# Reading a Minibinder's Interface with a DUF1439 Protein

A tryptophan on a helix, offering both a broad aromatic face and a hydrogen-bond donor, marks this site on a DUF1439 domain-containing protein from Burkholderiales. Every structure here is predicted, and every verdict on binding is drawn from those predictions without any measurement.

Target sequence: MQRRAVGAAALALLLGAGACTTGRPGVRSVTLSLERLQATVAERFPQRFGAPGLLDLTLQAPRLGLRPEENRLAAQLVLDARGPLLARPVTGQADVDFGLRYEKSDHTLRATDLRLRGLSLPDVPPATAQALRQWLAQWVRESLHEVVVHRLREKDLMLAENLGLQPGAITVTPEGLRVELVPAPL

Starting 84-residue minibinder: SIEEIEALFGRAFAAADARYEKFKRRIENGDDDDDDENDDAMLKILAKNPSLSKEEKLRHLRKIHQANKNLIRTLFAQRLEAAQ

A model of the two together, with the target as the first chain:
């Protein structure tokens, strides 16, 4: 049978998951689990960047983590770097973190203040590793400003609207992402 | 050899300039060109980012371009030093 349920998993958590009804009295929320978010994000990988034939960089699907104290997500990605500008091909790990917000105008979750926190490149001279880190940090900062991470399905948004609700604040908790449902303006 | 290193990095600088001009034109024109498989994923994401105005995209592109050239310069210096 086909694997077309990815959006459905996120949608069930938003509108019908038991997590949204186990919250505080008078507050409606849904929880999006880390595992489901990671599966959705992983579908967009691998990603390639750099200058093919000269410096070819590939990012593999991330391992996501939760940082509730900072209200941020963390991601660990395997980075492969190849090409003649380097003395030899290398494999490393990039660590990034970012916040999230809901954008009403197109029903998306956007990454906010995305930062490269670390880049580990074993077997690479320290000066080369530092140059690659600075380069990747600049690309991350400049290319991924407010980048779309996830798009909510229209039919689930209509279910929330039928209840007079819309997505509001997004909170990172030890259990996952909590998406507040707030009264929709008319 | 040093000559080979200089030729390689000459190509790297030229490729960086060419990629910058390609994406600058794409952003300035609002082109909806089909993505080339060789296009950098982060530049494609920048060019298509709905959160950014054209001017913001161009500002970010210039900073990325400078970072690309700084990286190439650093790698060049290291390869020349190692060859001596």

That tryptophan is target Trp139. The binder's third helix follows the target helix that carries it, its second helix lies beside a strand containing target Gln47 and Phe49, and its first helix reaches a loop at target Leu85. All mutations are in the binder. Each candidate is made from and compared with the baseline, the best design so far.

## Candidate 1: p.Glu6Tyr, p.Glu37Pro, p.Ile64Leu

What happens when an isoleucine in helix 3 becomes its isomer and two glutamates are replaced?

Result: The candidate scores about level with the baseline, which stays. Leu64 keeps the contacts with target Trp139 and Glu142 but drops target Ser143. Binder positions 6 and 37 make no lasting contact before or after.

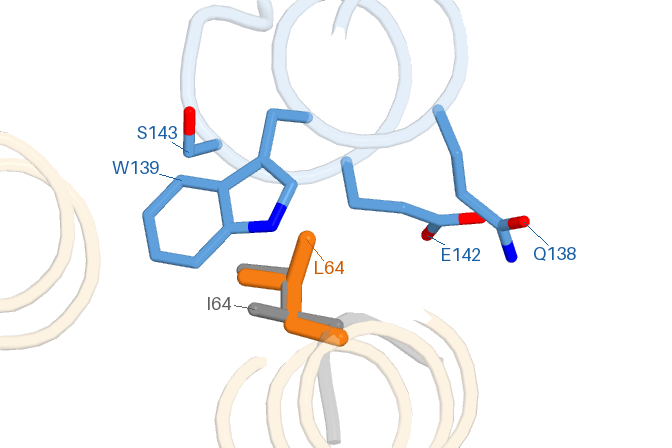
Here p.Ile64Leu appears with the old side chain gray, the new one orange, and target Trp139, Glu142 and Ser143 blue. Here and below, any dashes link polar atoms that lie close in one sampled model; a bond that most other predictions lack is treated as absent in the text.

## Candidate 2: p.Met42Lys, p.Ile64Lys

Can lysines stand in for two hydrophobic residues?

Result: The predicted loss is large, and the pair is discarded. Lys42 hydrogen-bonds to target Gln47 but gives up methionine's packing against target Phe49, while Lys64 leaves target Trp139. Charge is probably costly on this aromatic surface, though neither lysine is tested alone.

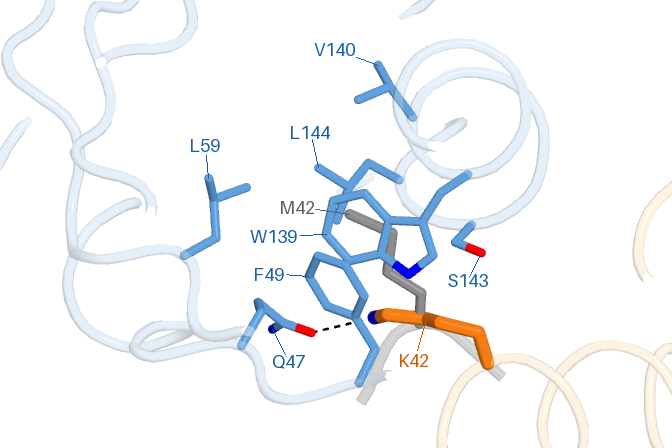
The p.Met42Lys mutation is shown among target Gln47, Phe49, Trp139 and Ser143.

## Candidate 3: p.Arg19Leu, p.Ile64Ala

How much do an arginine in helix 1 and bulk in helix 3 matter?

Result: The pair is computed to be roughly neutral, so the baseline stands. Leu19 loses arginine's hydrogen bond to the backbone of target Gly50, and Ala64 reaches only target Trp139. A new salt bridge from binder Lys63 to target Glu142 may compensate.

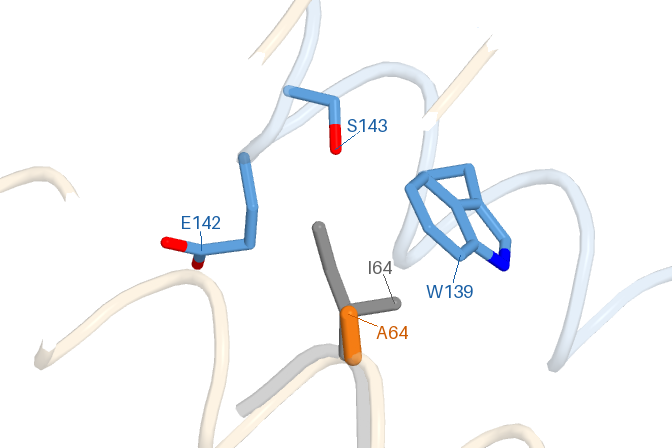
This view shows p.Ile64Ala beside target Trp139, Glu142 and Ser143.

## Candidate 4: p.Lys63Arg, p.Ile64His

What do adjacent arginine and histidine residues bring to helix 3?

Result: The prediction hardly moves, and neither is kept. Arg63 turns lysine's packing against target Glu142 into a salt bridge. His64 retains only target Trp139 among isoleucine's partners, so the changes may cancel.

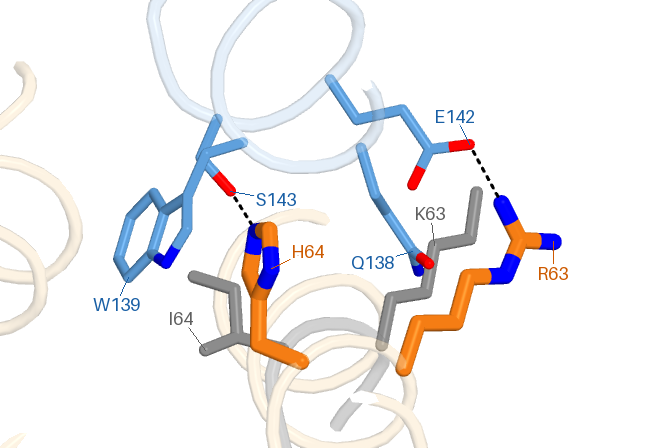
Both p.Ile64His and p.Lys63Arg are drawn with target Gln138, Trp139 and Glu142.

## Candidate 5: p.Leu46Lys, p.Pro50Thr, p.Ser51Asp

Does more polarity suit helix 2 and the following loop?

Result: This candidate scores below the baseline and is dropped. Lys46 adds a hydrogen bond to the backbone of target Glu142. Asp51 turns serine's hydrogen bond with target Arg110 into a salt bridge, but sits near the negative target Glu103. Thr50 loses proline's contact with target Val148. Repulsion and lost packing plausibly outweigh the new bonds.

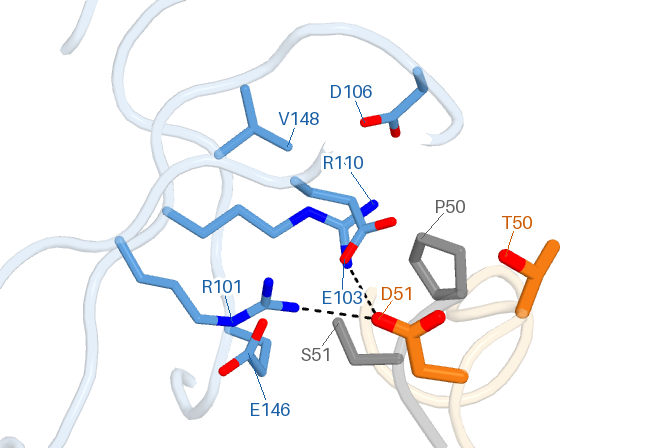
The mutations p.Ser51Asp and p.Pro50Thr appear with target Glu103, Arg110 and Val148.

## Candidate 6: p.Ala47Val, p.Ile64Ala

What follows from adding bulk in helix 2 and trimming it in helix 3?

Result: There is no clear predicted gain or loss, and the baseline remains. Neither residue at binder position 47 engages the target steadily. Ala64 again touches only target Trp139, which binder Leu46 now also meets.

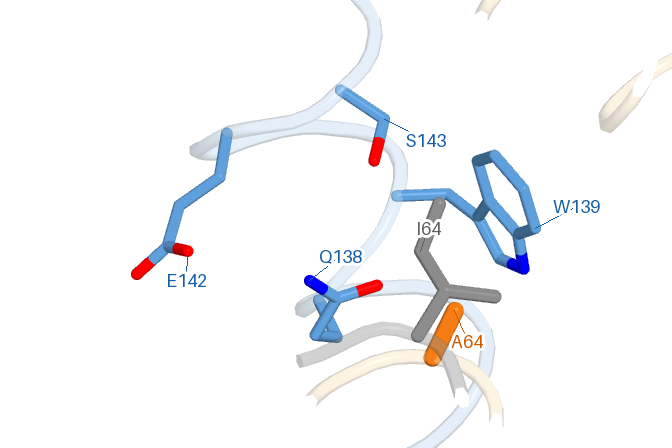
Target Gln138, Trp139, Glu142 and Ser143 accompany p.Ile64Ala.

## Candidate 7: p.Leu46Ile, p.Ile64Met

Does shape matter when both replacements stay hydrophobic?

Result: The candidate scores near the baseline and is set aside. Ile46 meets target Ser143 as leucine does. Met64 keeps target Trp139 and exchanges target Glu142 and Ser143 for Trp135, suggesting that this position accepts several shapes.

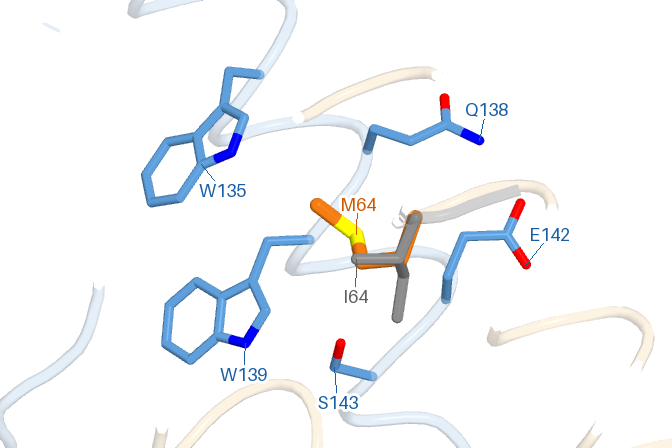
The p.Ile64Met mutation is drawn beside target Trp135, Trp139 and Glu142.

## Candidate 8: p.Asn38Asp, p.Leu43Ile, p.Glu81Ala

What comes of adding one acid, removing another and swapping an isomer into helix 2?

Result: The set is computed to be favorable and becomes the baseline. Ile43 gains a contact with target Trp139, while binder Leu8, Phe9 and Ala12 move from target Leu85 to Leu54. Asp38 loses a faint touch on target Pro52, and binder position 81 stays clear of the interface. Better hydrophobic packing may explain the gain, but no single mutation can claim it.

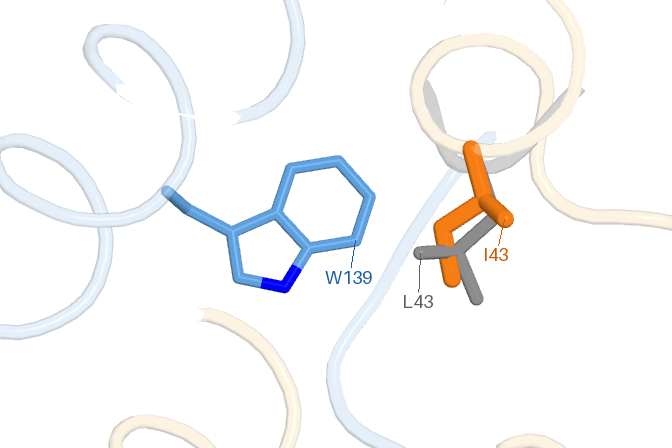
Here p.Leu43Ile is shown with target Trp139.

## Candidate 9: p.Ala41Leu, p.Thr74Ile

Is there room for larger hydrophobic residues in helices 2 and 3?

Result: A predicted loss leaves the baseline in place. Ile74 firms up a marginal contact with target Ala131. Leu41 still meets target Gln47 but loses alanine's backbone-to-backbone hydrogen bond with target Arg48, perhaps because its bulk holds the chains apart.

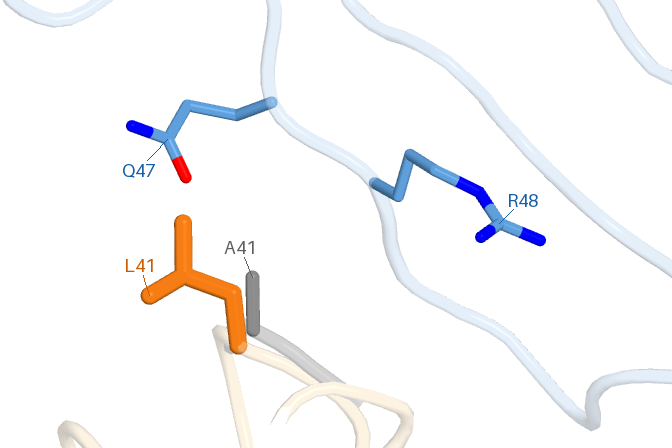
The p.Ala41Leu mutation appears beside target Gln47 and Arg48.

## Candidate 10: p.Arg19Gln, p.Ile43Trp

How do an amide in helix 1 and an indole in helix 2 fare?

Result: Together they score above the baseline and are carried forward. Gln19 loses arginine's hydrogen bond to target Gly50, and Trp43 only grazes target Trp139, so their own contacts do not explain the gain. Elsewhere, binder Ala12 reaches target Gly53, and binder Asn49 hydrogen-bonds to target Arg110.

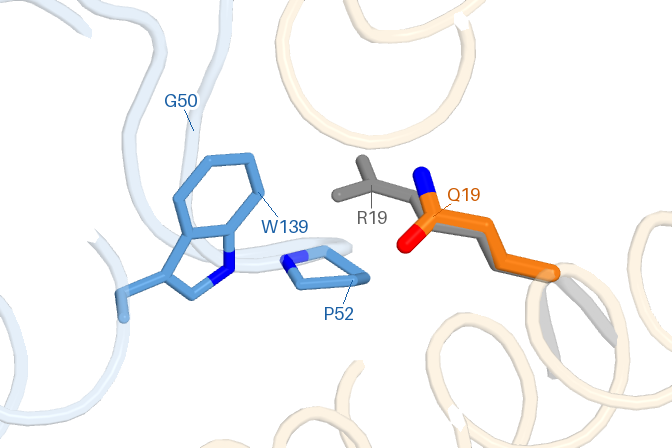
This view shows p.Arg19Gln with target Gly50, Pro52 and Trp139.

## Candidate 11: p.Trp43Leu, p.Ile64Leu, p.Lys69Tyr

What do two leucines and a tyrosine do in this setting?

Result: They bring a predicted gain and form the new baseline. Leu43 rests properly against target Trp139, and Leu64 adds that ring to its contacts with target Glu142 and Ser143. Binder position 69 has no steady partner either way. Enclosing the indole may help, although p.Ile64Leu also appears in the neutral first candidate.

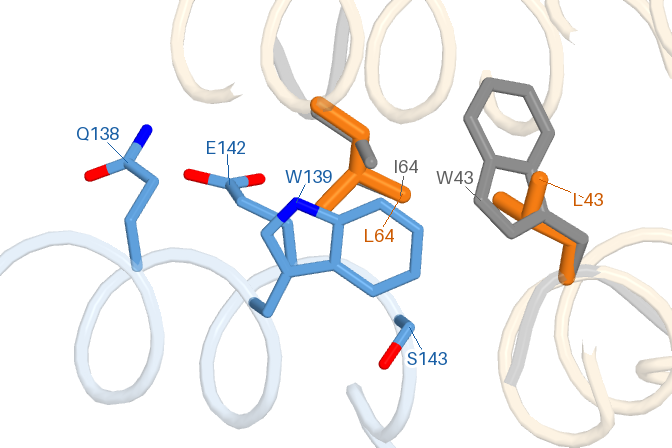
Both p.Ile64Leu and p.Trp43Leu are shown with target Trp139, Glu142 and Ser143.

## Candidate 12: p.Asp38Asn, p.Leu64Met

What if the loop regains its asparagine and helix 3 takes a methionine?

Result: The computed effect is about neutral, and the baseline holds. Met64 keeps leucine's partners and adds a backbone hydrogen bond to target Trp139. Asn38 merely brushes target Arg48, leaving a very similar interface.

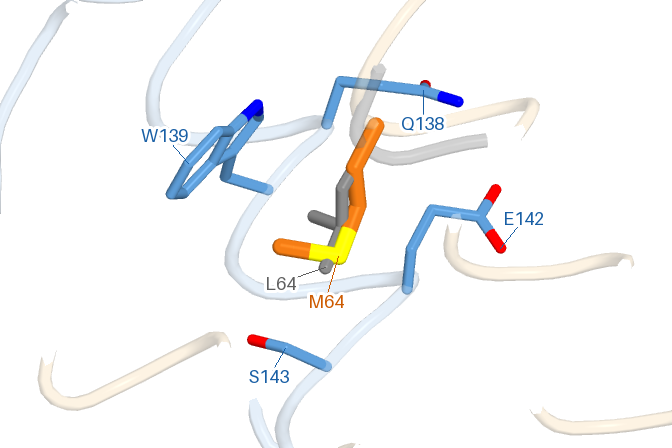
Target Trp139, Glu142 and Ser143 are drawn around p.Leu64Met.

## Candidate 13: p.Ala15Tyr, p.Ser51Trp, p.Lys63His

How does the site respond to three new aromatic rings?

Result: The candidate scores far below the baseline and is discarded. Tyr15 extends beyond target Pro52 to Ala51 and Leu54, and His63 adds a hydrogen bond to target Glu142. However, Trp51 replaces serine's hydrogen bond to target Arg110 with packing among charged residues, and binder Leu8, Phe9 and Ala12 return to target Leu85. Added bulk may disturb the overall fit.

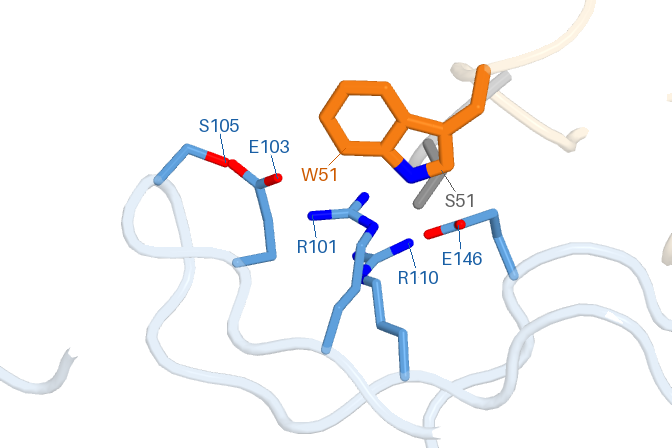
The p.Ser51Trp mutation is shown among target Glu103, Arg110 and Glu146.

## Candidate 14: p.Ala15Met, p.Gln19Ile

Does helix 1 benefit from more hydrophobic surface?

Result: The pair is computed to be unfavorable and is not kept. Met15 trades alanine's contact with target Pro52 for target Gly53, and Ile19 replaces glutamine's faint contacts with packing against target Ala51. Binder Leu8 and Phe9 leave target Leu54, possibly because the helix is crowded.

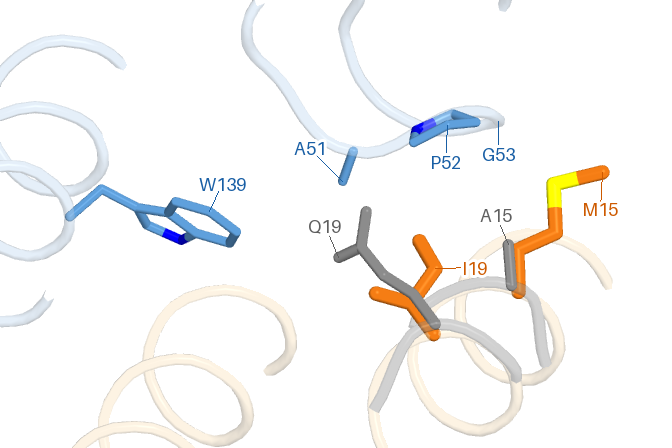
Here p.Ala15Met and p.Gln19Ile appear with target Ala51, Pro52 and Gly53.

## Candidate 15: p.Leu64Ala, p.Asn68Leu, p.Gln78Glu

What happens when size, polarity and charge all change along helix 3?

Result: A large predicted loss rules out the set. Ala64 leaves target Glu142 and Ser143, and Leu68 cannot make asparagine's hydrogen bond to target Trp135. Glu78 shifts its hydrogen bonding from target Ala127 to Thr128. Since earlier candidates tolerate Ala64, suspicion leans toward the other mutations.

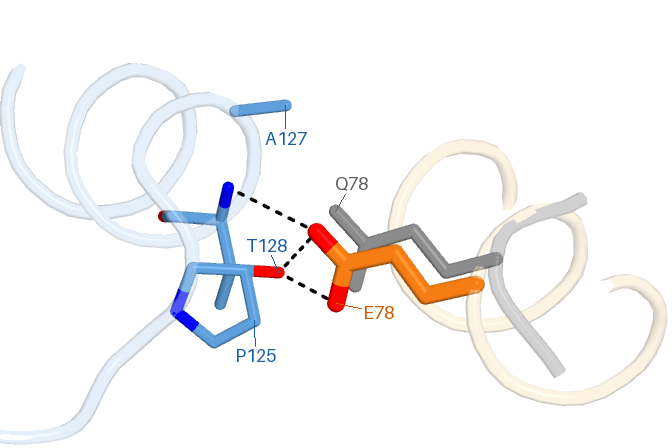
The p.Gln78Glu mutation is shown near target Pro125, Ala127 and Thr128, with the old binder laid onto the new pose.

## Candidate 16: p.Ala41Ser, p.Leu52Phe, p.Asn68Gln

What do an added hydroxyl, a ring and a longer amide contribute?

Result: They are computed to be strongly unfavorable, and none is retained. Ser41 adds hydrogen bonds to target Gln47 and Arg48, and Phe52, in the loop, lies more fully against target His145. Gln68, however, loses the hydrogen bond to target Trp135 and the packing against target Pro52 and Trp139. Asparagine's exact reach may matter.

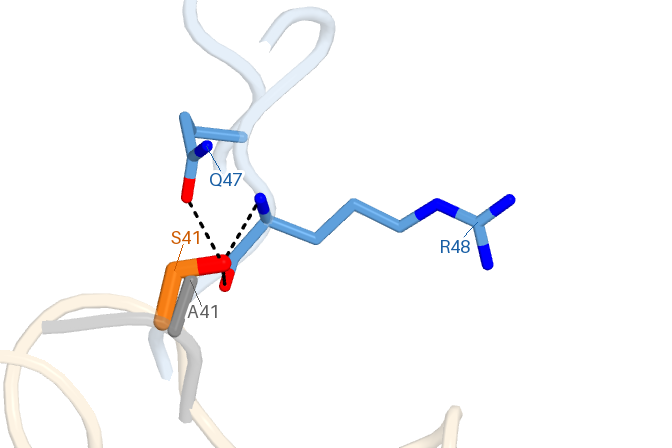
This view shows p.Ala41Ser beside target Gln47 and Arg48.

## Candidate 17: p.Leu43Tyr, p.Asn49Tyr, p.Leu71Ile

How do two tyrosines combine with a differently branched residue in helix 3?

Result: This design scores far below the baseline, which stays. Tyr43 loses leucine's hold on target Trp139, although Tyr49 extends the loop's hydrogen bonding along the target backbone. Ile71 keeps leucine's partners, target Ala131, Leu132 and Trp135. The lost ring contact and another shift of helix 1 toward target Leu85 are possible causes.

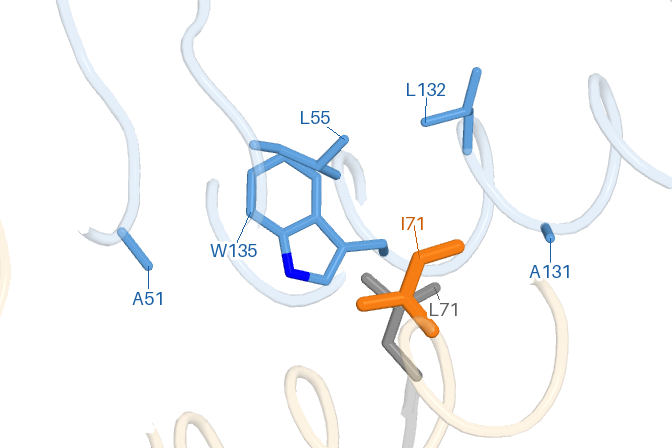
Target Ala131, Leu132 and Trp135 are drawn with p.Leu71Ile.

## Candidate 18: p.Ala12Glu, p.Leu43Tyr, p.Leu71Phe

What if that tyrosine in helix 2 comes with a glutamate and a phenylalanine?

Result: The outcome is a predicted loss, and the baseline stands. This time Tyr43 keeps target Trp139, Phe71 adds target Leu55, and Glu12 adds target Gly53. Charge against target Leu54 may be costly, as may the lost contacts of binder Leu8, Ala15 and Met42 with target Pro84, Pro52 and Val140, respectively.

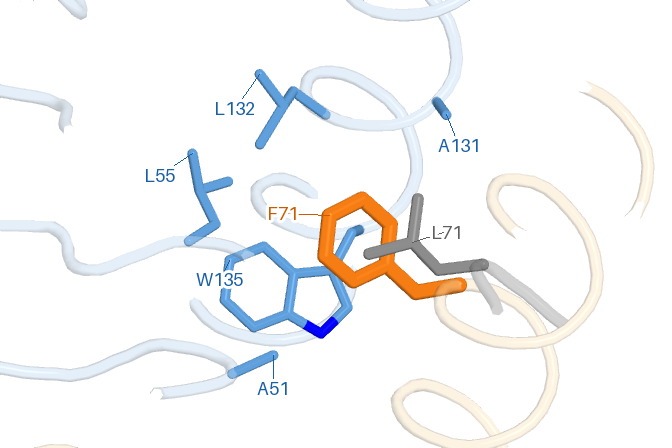
The p.Leu71Phe mutation appears among target Leu55, Ala131, Leu132 and Trp135.

## The final design and what the target wants

Candidate 11 is the best overall, scoring far above the start with a confidently predicted interface. It carries p.Arg19Gln, p.Asn38Asp, p.Ile64Leu, p.Lys69Tyr and p.Glu81Ala, with binder position 43 back at leucine.

Final sequence: SIEEIEALFGRAFAAADAQYEKFKRRIENGDDDDDDEDDDAMLKILAKNPSLSKEEKLRHLRKLHQANYNLIRTLFAQRLAAAQ

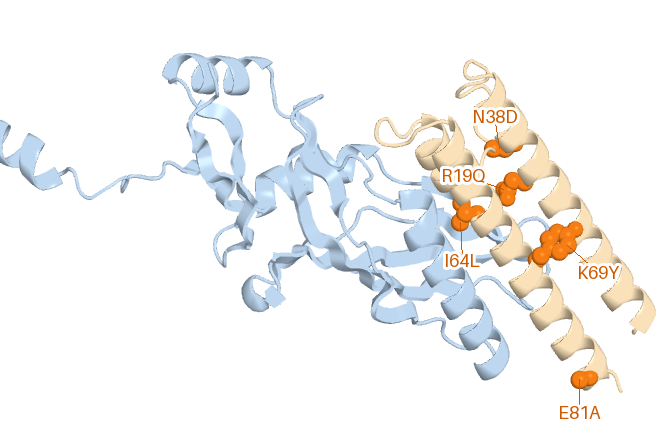
The whole final complex shows the target in pale blue, the binder in pale orange, and side chains that differ from the start as orange spheres.

The predictions favor hydrophobic side chains around target Trp139: binder Met42, Leu43, and leucine or methionine at the fairly tolerant position 64. Binder Ile45 extends this packing to target Leu144 and Val147, and binder Leu71 to target Leu132 and Trp135. In helix 1, they favor small residues at positions 12 and 15, with binder Leu8 and Phe9 against target Leu54. A return to target Leu85 accompanies most later losses, though it may be a symptom of them.

The favored designs also keep compact residues at the hydrogen-bonding points: binder Ala41 against the backbone of target Arg48, binder Ser51 at target Arg110, and binder Asn68 at target Trp135. The predictions argue against charge on the hydrophobic patches, an acid near target Glu103, and extra bulk at binder positions 15, 41 and 51. Because every candidate combines mutations, each of these preferences remains an inference.